# Substitutions in a nanobody against a bacterial CSD domain-containing protein

The target was a bacterial CSD domain-containing protein.

Target sequence: MLTGTVHFFEKDEGYGFITPDDDGQDIFVHFSAIKTEGYKTLVEGQRVEFVVAIGKRGPQAVNVHILQ

Starting nanobody, numbered sequentially along the chain: EVQLVESGGGVVQPGGSLRLSCAASGFTFSSYYMYWYRQAAGIERELIASISGGGIKAYVDSVKGRFTISRDNSENTMYLQMNSLRAEDTGLYYCAKPKKDSRRVPIPDNEDSFVWGQGTLVTVSS

All structures, and all effects of substitutions on binding, were computed rather than measured.

## Round 1: Y32H

Y32H, in CDR1, came out ahead of the starting design in the prediction and became the parent. Both rings only grazed target Q25. Binder R103, however, gained packing against target H7 and hydrogen bonds to T19 and the D26 backbone. These may have outweighed the contacts lost by binder S31 and Y33 with target Q25, and by binder S50 with target P59.

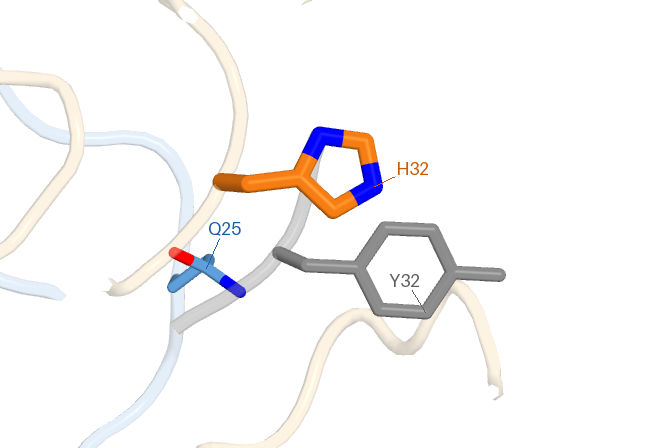
Y32H beside target Q25, with the old side chain in gray, the new one in orange and the target in blue. Dashes in these pictures mark polar contacts in a single prediction; only those that persist from model to model count as bonds in the text.

## Round 2: V105I

V105I, in CDR3, was inferior to the parent by the score. Isoleucine still lay against target I27 and P59 but lacked valine's backbone hydrogen bond with D26. Binder R103 also lost contacts with target H7, T19 and D26, suggesting that the extra bulk displaced the loop.

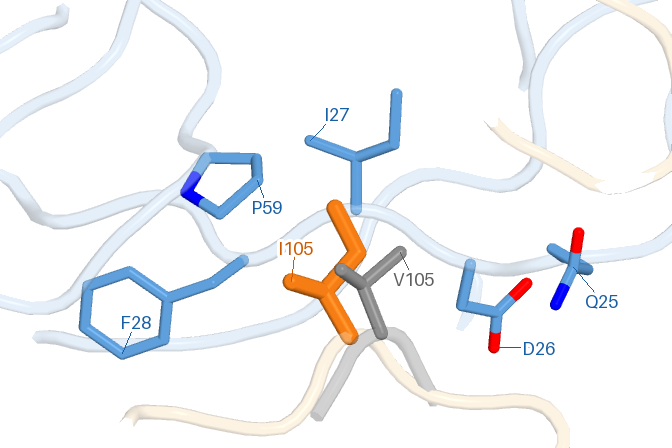
V105I with target Q25, D26, I27, F28 and P59.

## Round 3: S50F

The CDR2 substitution S50F was expected to give a weaker binder. Serine had only brushed target I54 and P59, whereas phenylalanine packed against V52 and P59. Binder Y33 left target P59 for Q25 and D26, so the large ring may have crowded its neighbour.

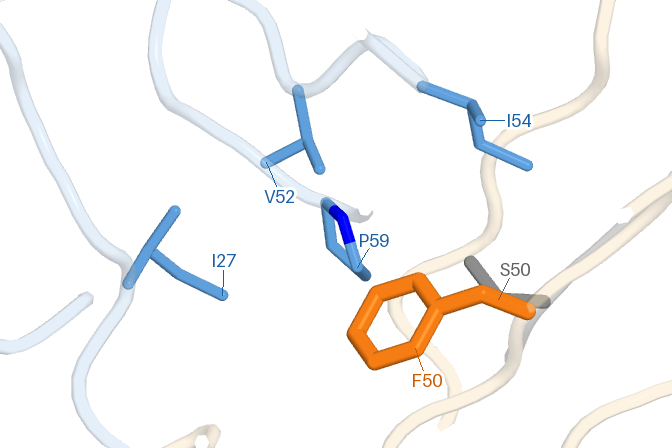
S50F among target I27, V52, I54 and P59.

## Round 4: Y35L

With Y35L in CDR1, the design fell behind the parent in the prediction. Tyrosine had rested on target P59, but leucine found no lasting contact, and binder V105 lost its packing against target I27. Leucine was probably too short to replace an aromatic ring against the proline.

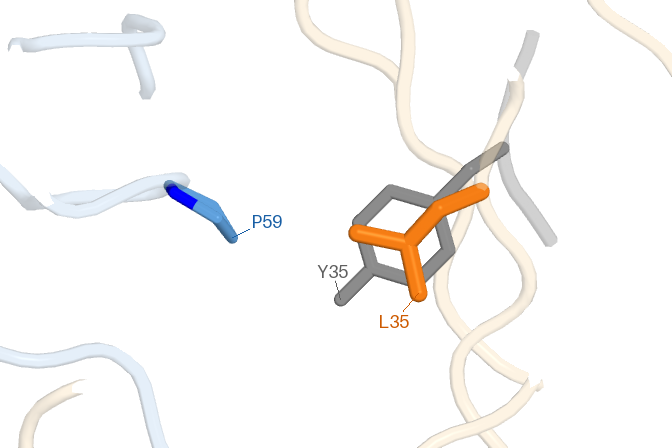
Y35L beside target P59.

## Round 5: R103L

R103L, in CDR3, produced a weaker predicted binder. Arginine had packed against target H7 and D26, hydrogen-bonded to T19 and formed a salt bridge with D26. Leucine, lacking charge and side-chain donors, retained only the backbone bond with D26, and binder V105 lost its own bond to that residue. The arginine thus appeared to anchor the loop.

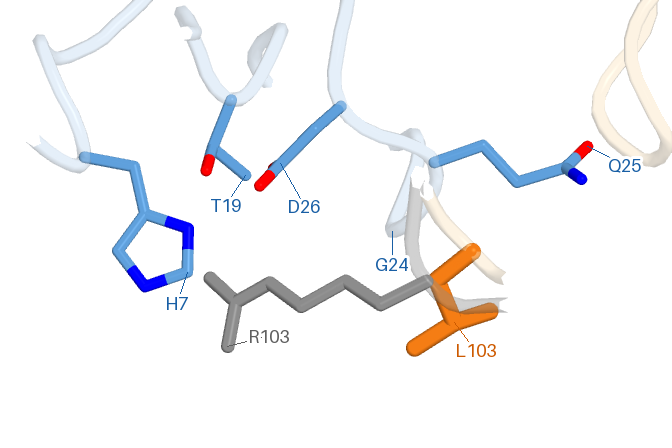
R103L with target H7, T19, Q25 and D26.

## Round 6: S52M

By the score, S52M in CDR2 was inferior to the parent. It traded a hydrogen bond to target D23 for packing against P20, D23 and Q25. Binder R103 also lost its bond to target T19, and binder R104 its contact with target F8. A small hydroxyl seemed to suit this acidic loop better than a long nonpolar chain.

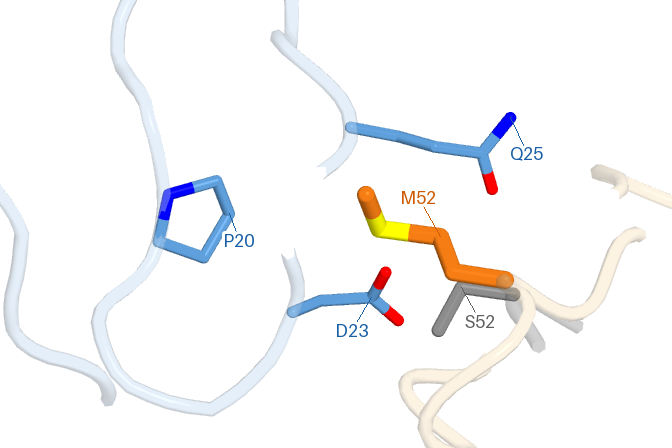
S52M near target P20, D23 and Q25.

## Round 7: R104Y

R104Y, in CDR3, came out level with the parent in the prediction and was not kept. Tyrosine preserved arginine's packing against target F8 and F17 and added H7 and D26. Either side chain can lie across aromatic rings, and the wider contact brought no evident benefit.

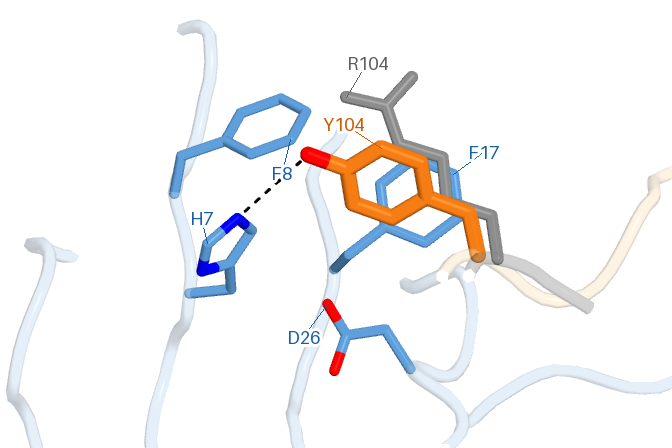
R104Y with target H7, F8, F17 and D26.

## Round 8: P108W

Predicted binding was essentially unchanged by P108W in CDR3, so the parent stood. Proline had touched target G58, whereas tryptophan made no consistent contact. Binder Y33 gained target Q25 while binder V105 lost target I27. The proline's contact apparently mattered little.

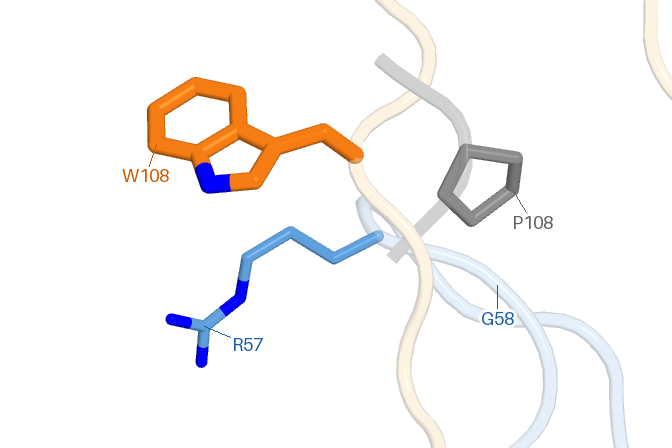
P108W near target R57 and G58.

## Round 9: S52K

S52K, in CDR2, came out far behind the parent in the prediction. The variant could not be placed reliably on the target, leaving its contacts unknown. Lysine might in principle pair with target D23, serine's hydrogen-bond partner, but this result and S52M together suggested that long side chains fit poorly here.

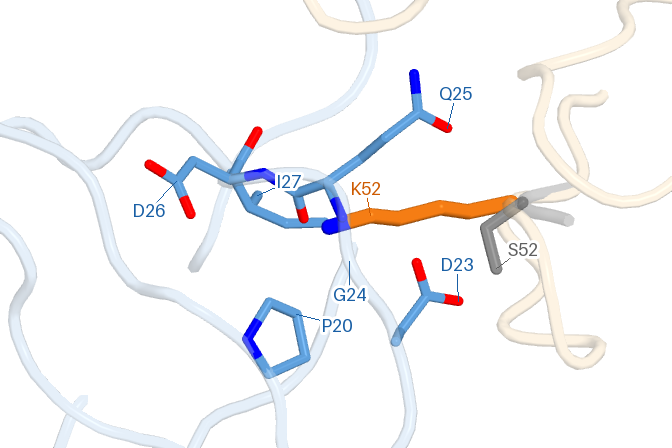
S52K laid onto the parent's pose, with target P20, D23, G24, Q25, D26 and I27.

## Round 10: S50T

S50T, in CDR2, was superior by the score and joined Y32H in the parent. Threonine packed against target P59, which serine had only skimmed, and no contacts changed elsewhere. One added methyl group probably filled a small gap that could not comfortably hold phenylalanine.

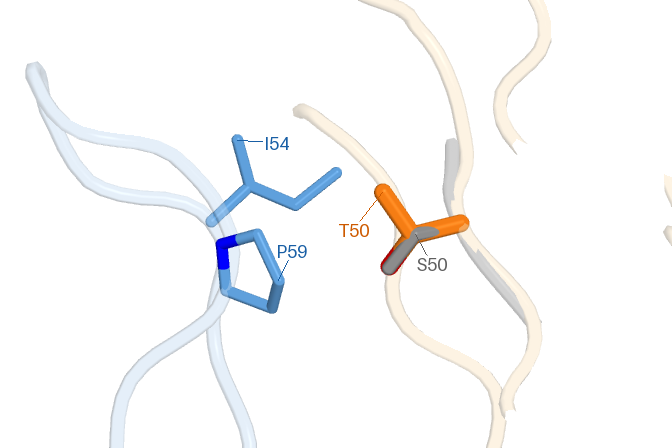
S50T beside target I54 and P59.

## Round 11: I107L

The CDR3 substitution I107L was expected to bind about as well as the new parent and was not adopted. Isoleucine had packed against target F28 and R57, while leucine scarcely reached R57. A new backbone hydrogen bond from binder G53 to target Q25 may have offset the loss.

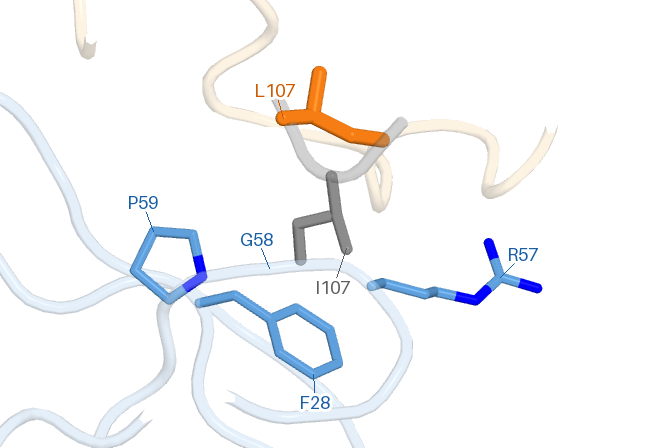
I107L with target F28, R57, G58 and P59.

## Round 12: G54T

G54T, in CDR2, was comparable to the parent by the score, and glycine was retained. Glycine had hydrogen-bonded to target D23 through its backbone. Threonine also bonded to D23 and packed against it, which appeared to be an even exchange.

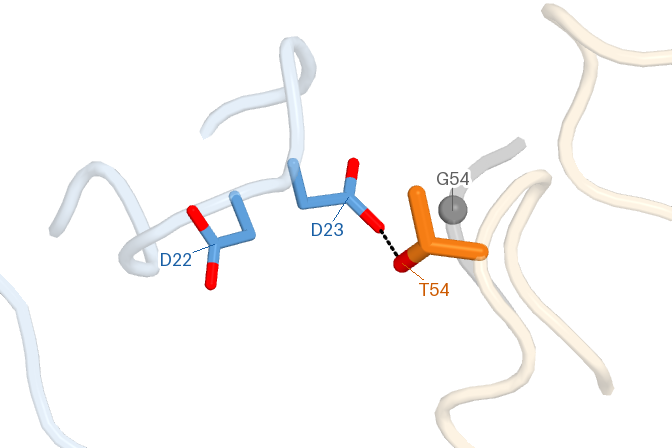
G54T beside target D22 and D23.

## Round 13: I56F

A far weaker binder was predicted for I56F in CDR2. Isoleucine had nestled among target L2, P20, D23 and V52, whereas the variant yielded no dependable model of the complex. This largely nonpolar site may have been too tight for a rigid ring, although no contacts were available to confirm that.

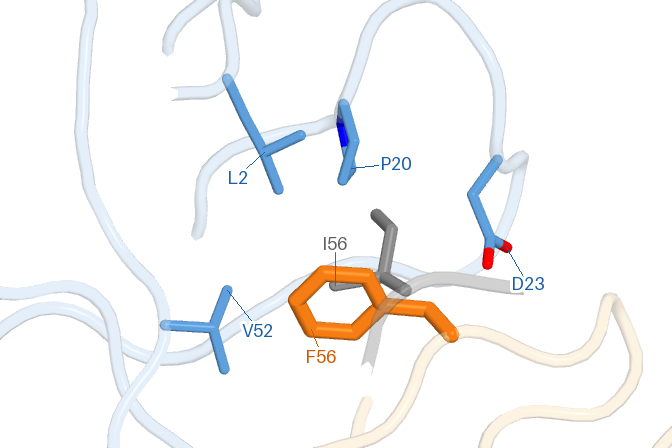
I56F with target L2, P20, D23 and V52.

## Round 14: P106R

P106R, in CDR3, came out far ahead in the prediction and was carried forward with Y32H and S50T. Proline had made no stable contact, but arginine lay against target F17, F28 and R57. Binder I107 gained backbone hydrogen bonds with target R57, and binder V105 gained packing against target Q25. Cation–aromatic attraction and the new bonds plausibly outweighed repulsion from the nearby positive charge of target R57.

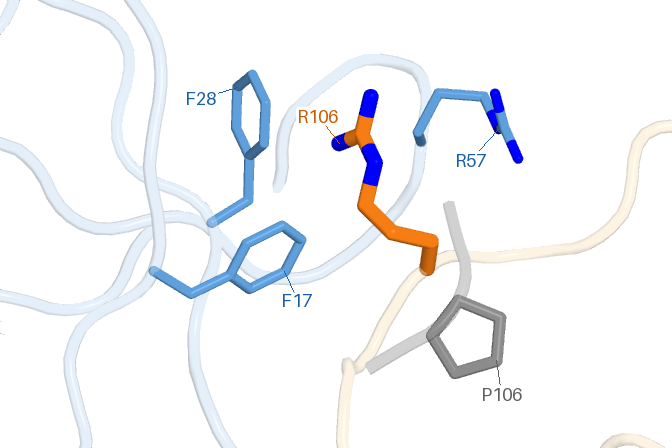
P106R with target F17, F28 and R57.

## Round 15: R104M

R104M, in CDR3, left predicted binding about the same and was not kept. Methionine covered target F8 and F17 as arginine had. Together with R104Y, this suggested that the position did not need a charge, as three quite different side chains could cover those rings.

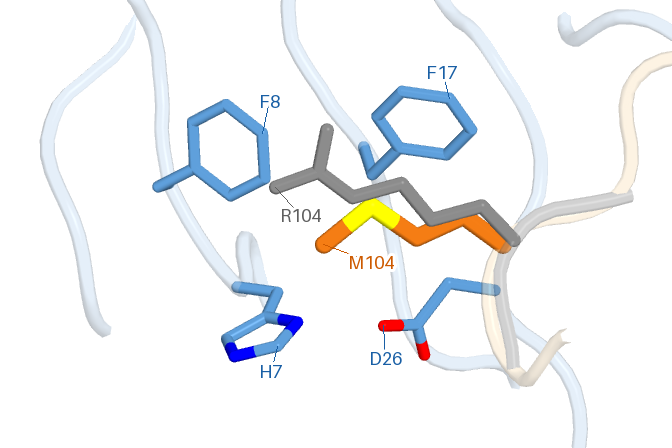
R104M near target H7, F8, F17 and D26.

## Round 16: Y33R

The CDR1 substitution Y33R was far inferior by the score. Arginine still hydrogen-bonded to target Q25 and touched P59, but lacked tyrosine's packing against I27. Binder V105 also lost target I27, and binder G54 its bond to target D23. A charged group was probably a poor replacement for a ring on this nonpolar patch.

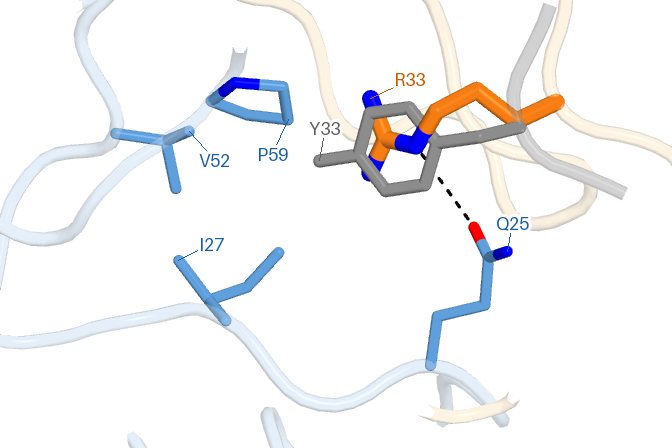
Y33R among target Q25, I27, V52 and P59.

## Round 17: R106F

R106F, in CDR3, finished behind the parent in the prediction. Phenylalanine touched the same target residues, F17, F28 and R57, and removed the close approach of like charges, so the contacts did not explain the result. A preference of the target's rings for a cation was one possibility.

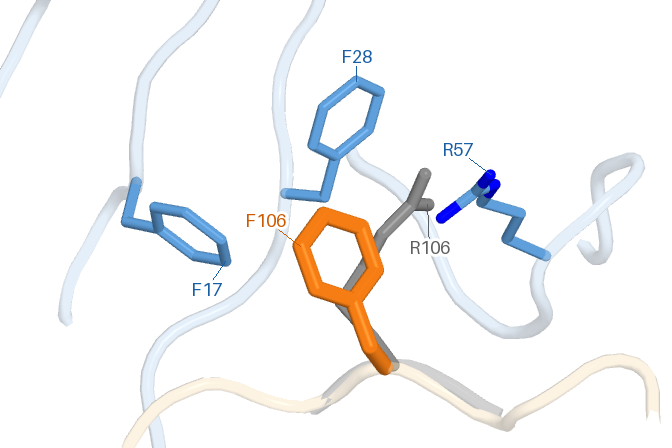
R106F beside target F17, F28 and R57.

## Round 18: A58L

With A58L in CDR2, the nanobody was expected to be a much weaker binder. Leucine kept alanine's contacts with target V52, A53 and I54 and added P59. However, binder V60, R103 and I107 each lost a contact, with target I54, H7 and R57 respectively. The larger side chain may have wedged the surfaces apart.

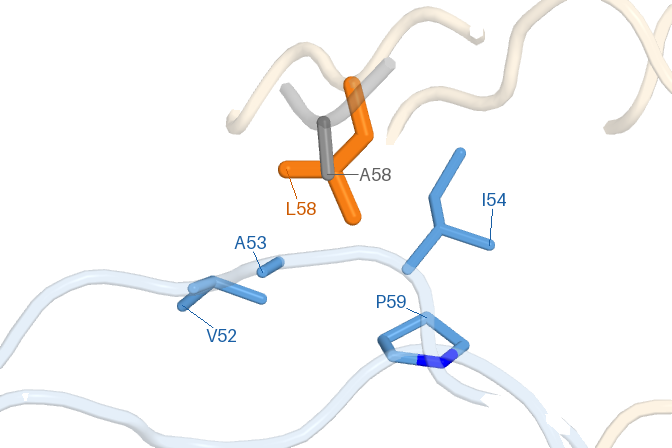
A58L with target V52, A53, I54 and P59.

## Round 19: R106D

R106D, in CDR3, was inferior to the parent by the score. Although opposite in charge to target R57, aspartate held none of arginine's contacts with F17, F28 and R57. Binder R103 also lost target H7 and T19. A short carboxylate seemed ill suited to the aromatic surface.

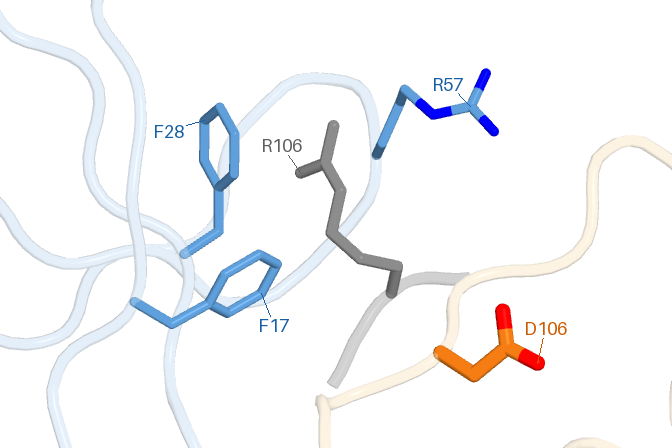
R106D near target F17, F28 and R57.

## The design with Y32H, S50T and P106R

The best design carried Y32H, S50T and P106R. It came out far ahead of the starting nanobody in the prediction, and its interface was modelled with confidence.

Final sequence: EVQLVESGGGVVQPGGSLRLSCAASGFTFSSHYMYWYRQAAGIERELIATISGGGIKAYVDSVKGRFTISRDNSENTMYLQMNSLRAEDTGLYYCAKPKKDSRRVRIPDNEDSFVWGQGTLVTVSS

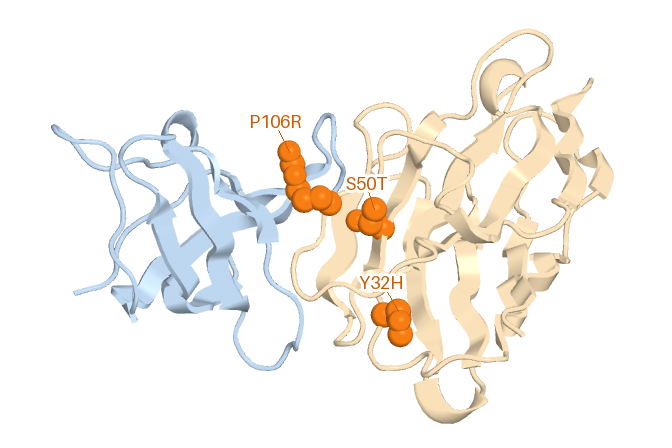
The final complex, with the target in pale blue, the binder in pale orange and the substituted side chains as orange spheres.

## What the predictions favored

In CDR3, the predictions favored arginine at binder position 103, reaching target H7, T19 and D26, and at 106, covering target F17 and F28. Binder V105 and I107 supported this arrangement through backbone hydrogen bonds with target D26 and R57 respectively. Position 104 accepted arginine, tyrosine or methionine over target F8 and F17, and the single substitutions tried at binder positions 54, 107 and 108 were neutral.

In CDR2, compact side chains were preferred: threonine at 50 against target P59, serine at 52 bonding to target D23, and alanine at 58 against the target's V52–I54 strand. Isoleucine at 56 suited the site around target L2 and P20. In CDR1, tyrosine was favored at 33 and 35, and histidine at 32 apparently helped indirectly.

The predictions disfavored large side chains at binder positions 50, 52 and 58, added bulk at 56 and 105, arginine at 33, and loss of arginine at 103 or 106. Extra contacts at the substituted residue often brought no advantage, particularly when established contacts were lost elsewhere.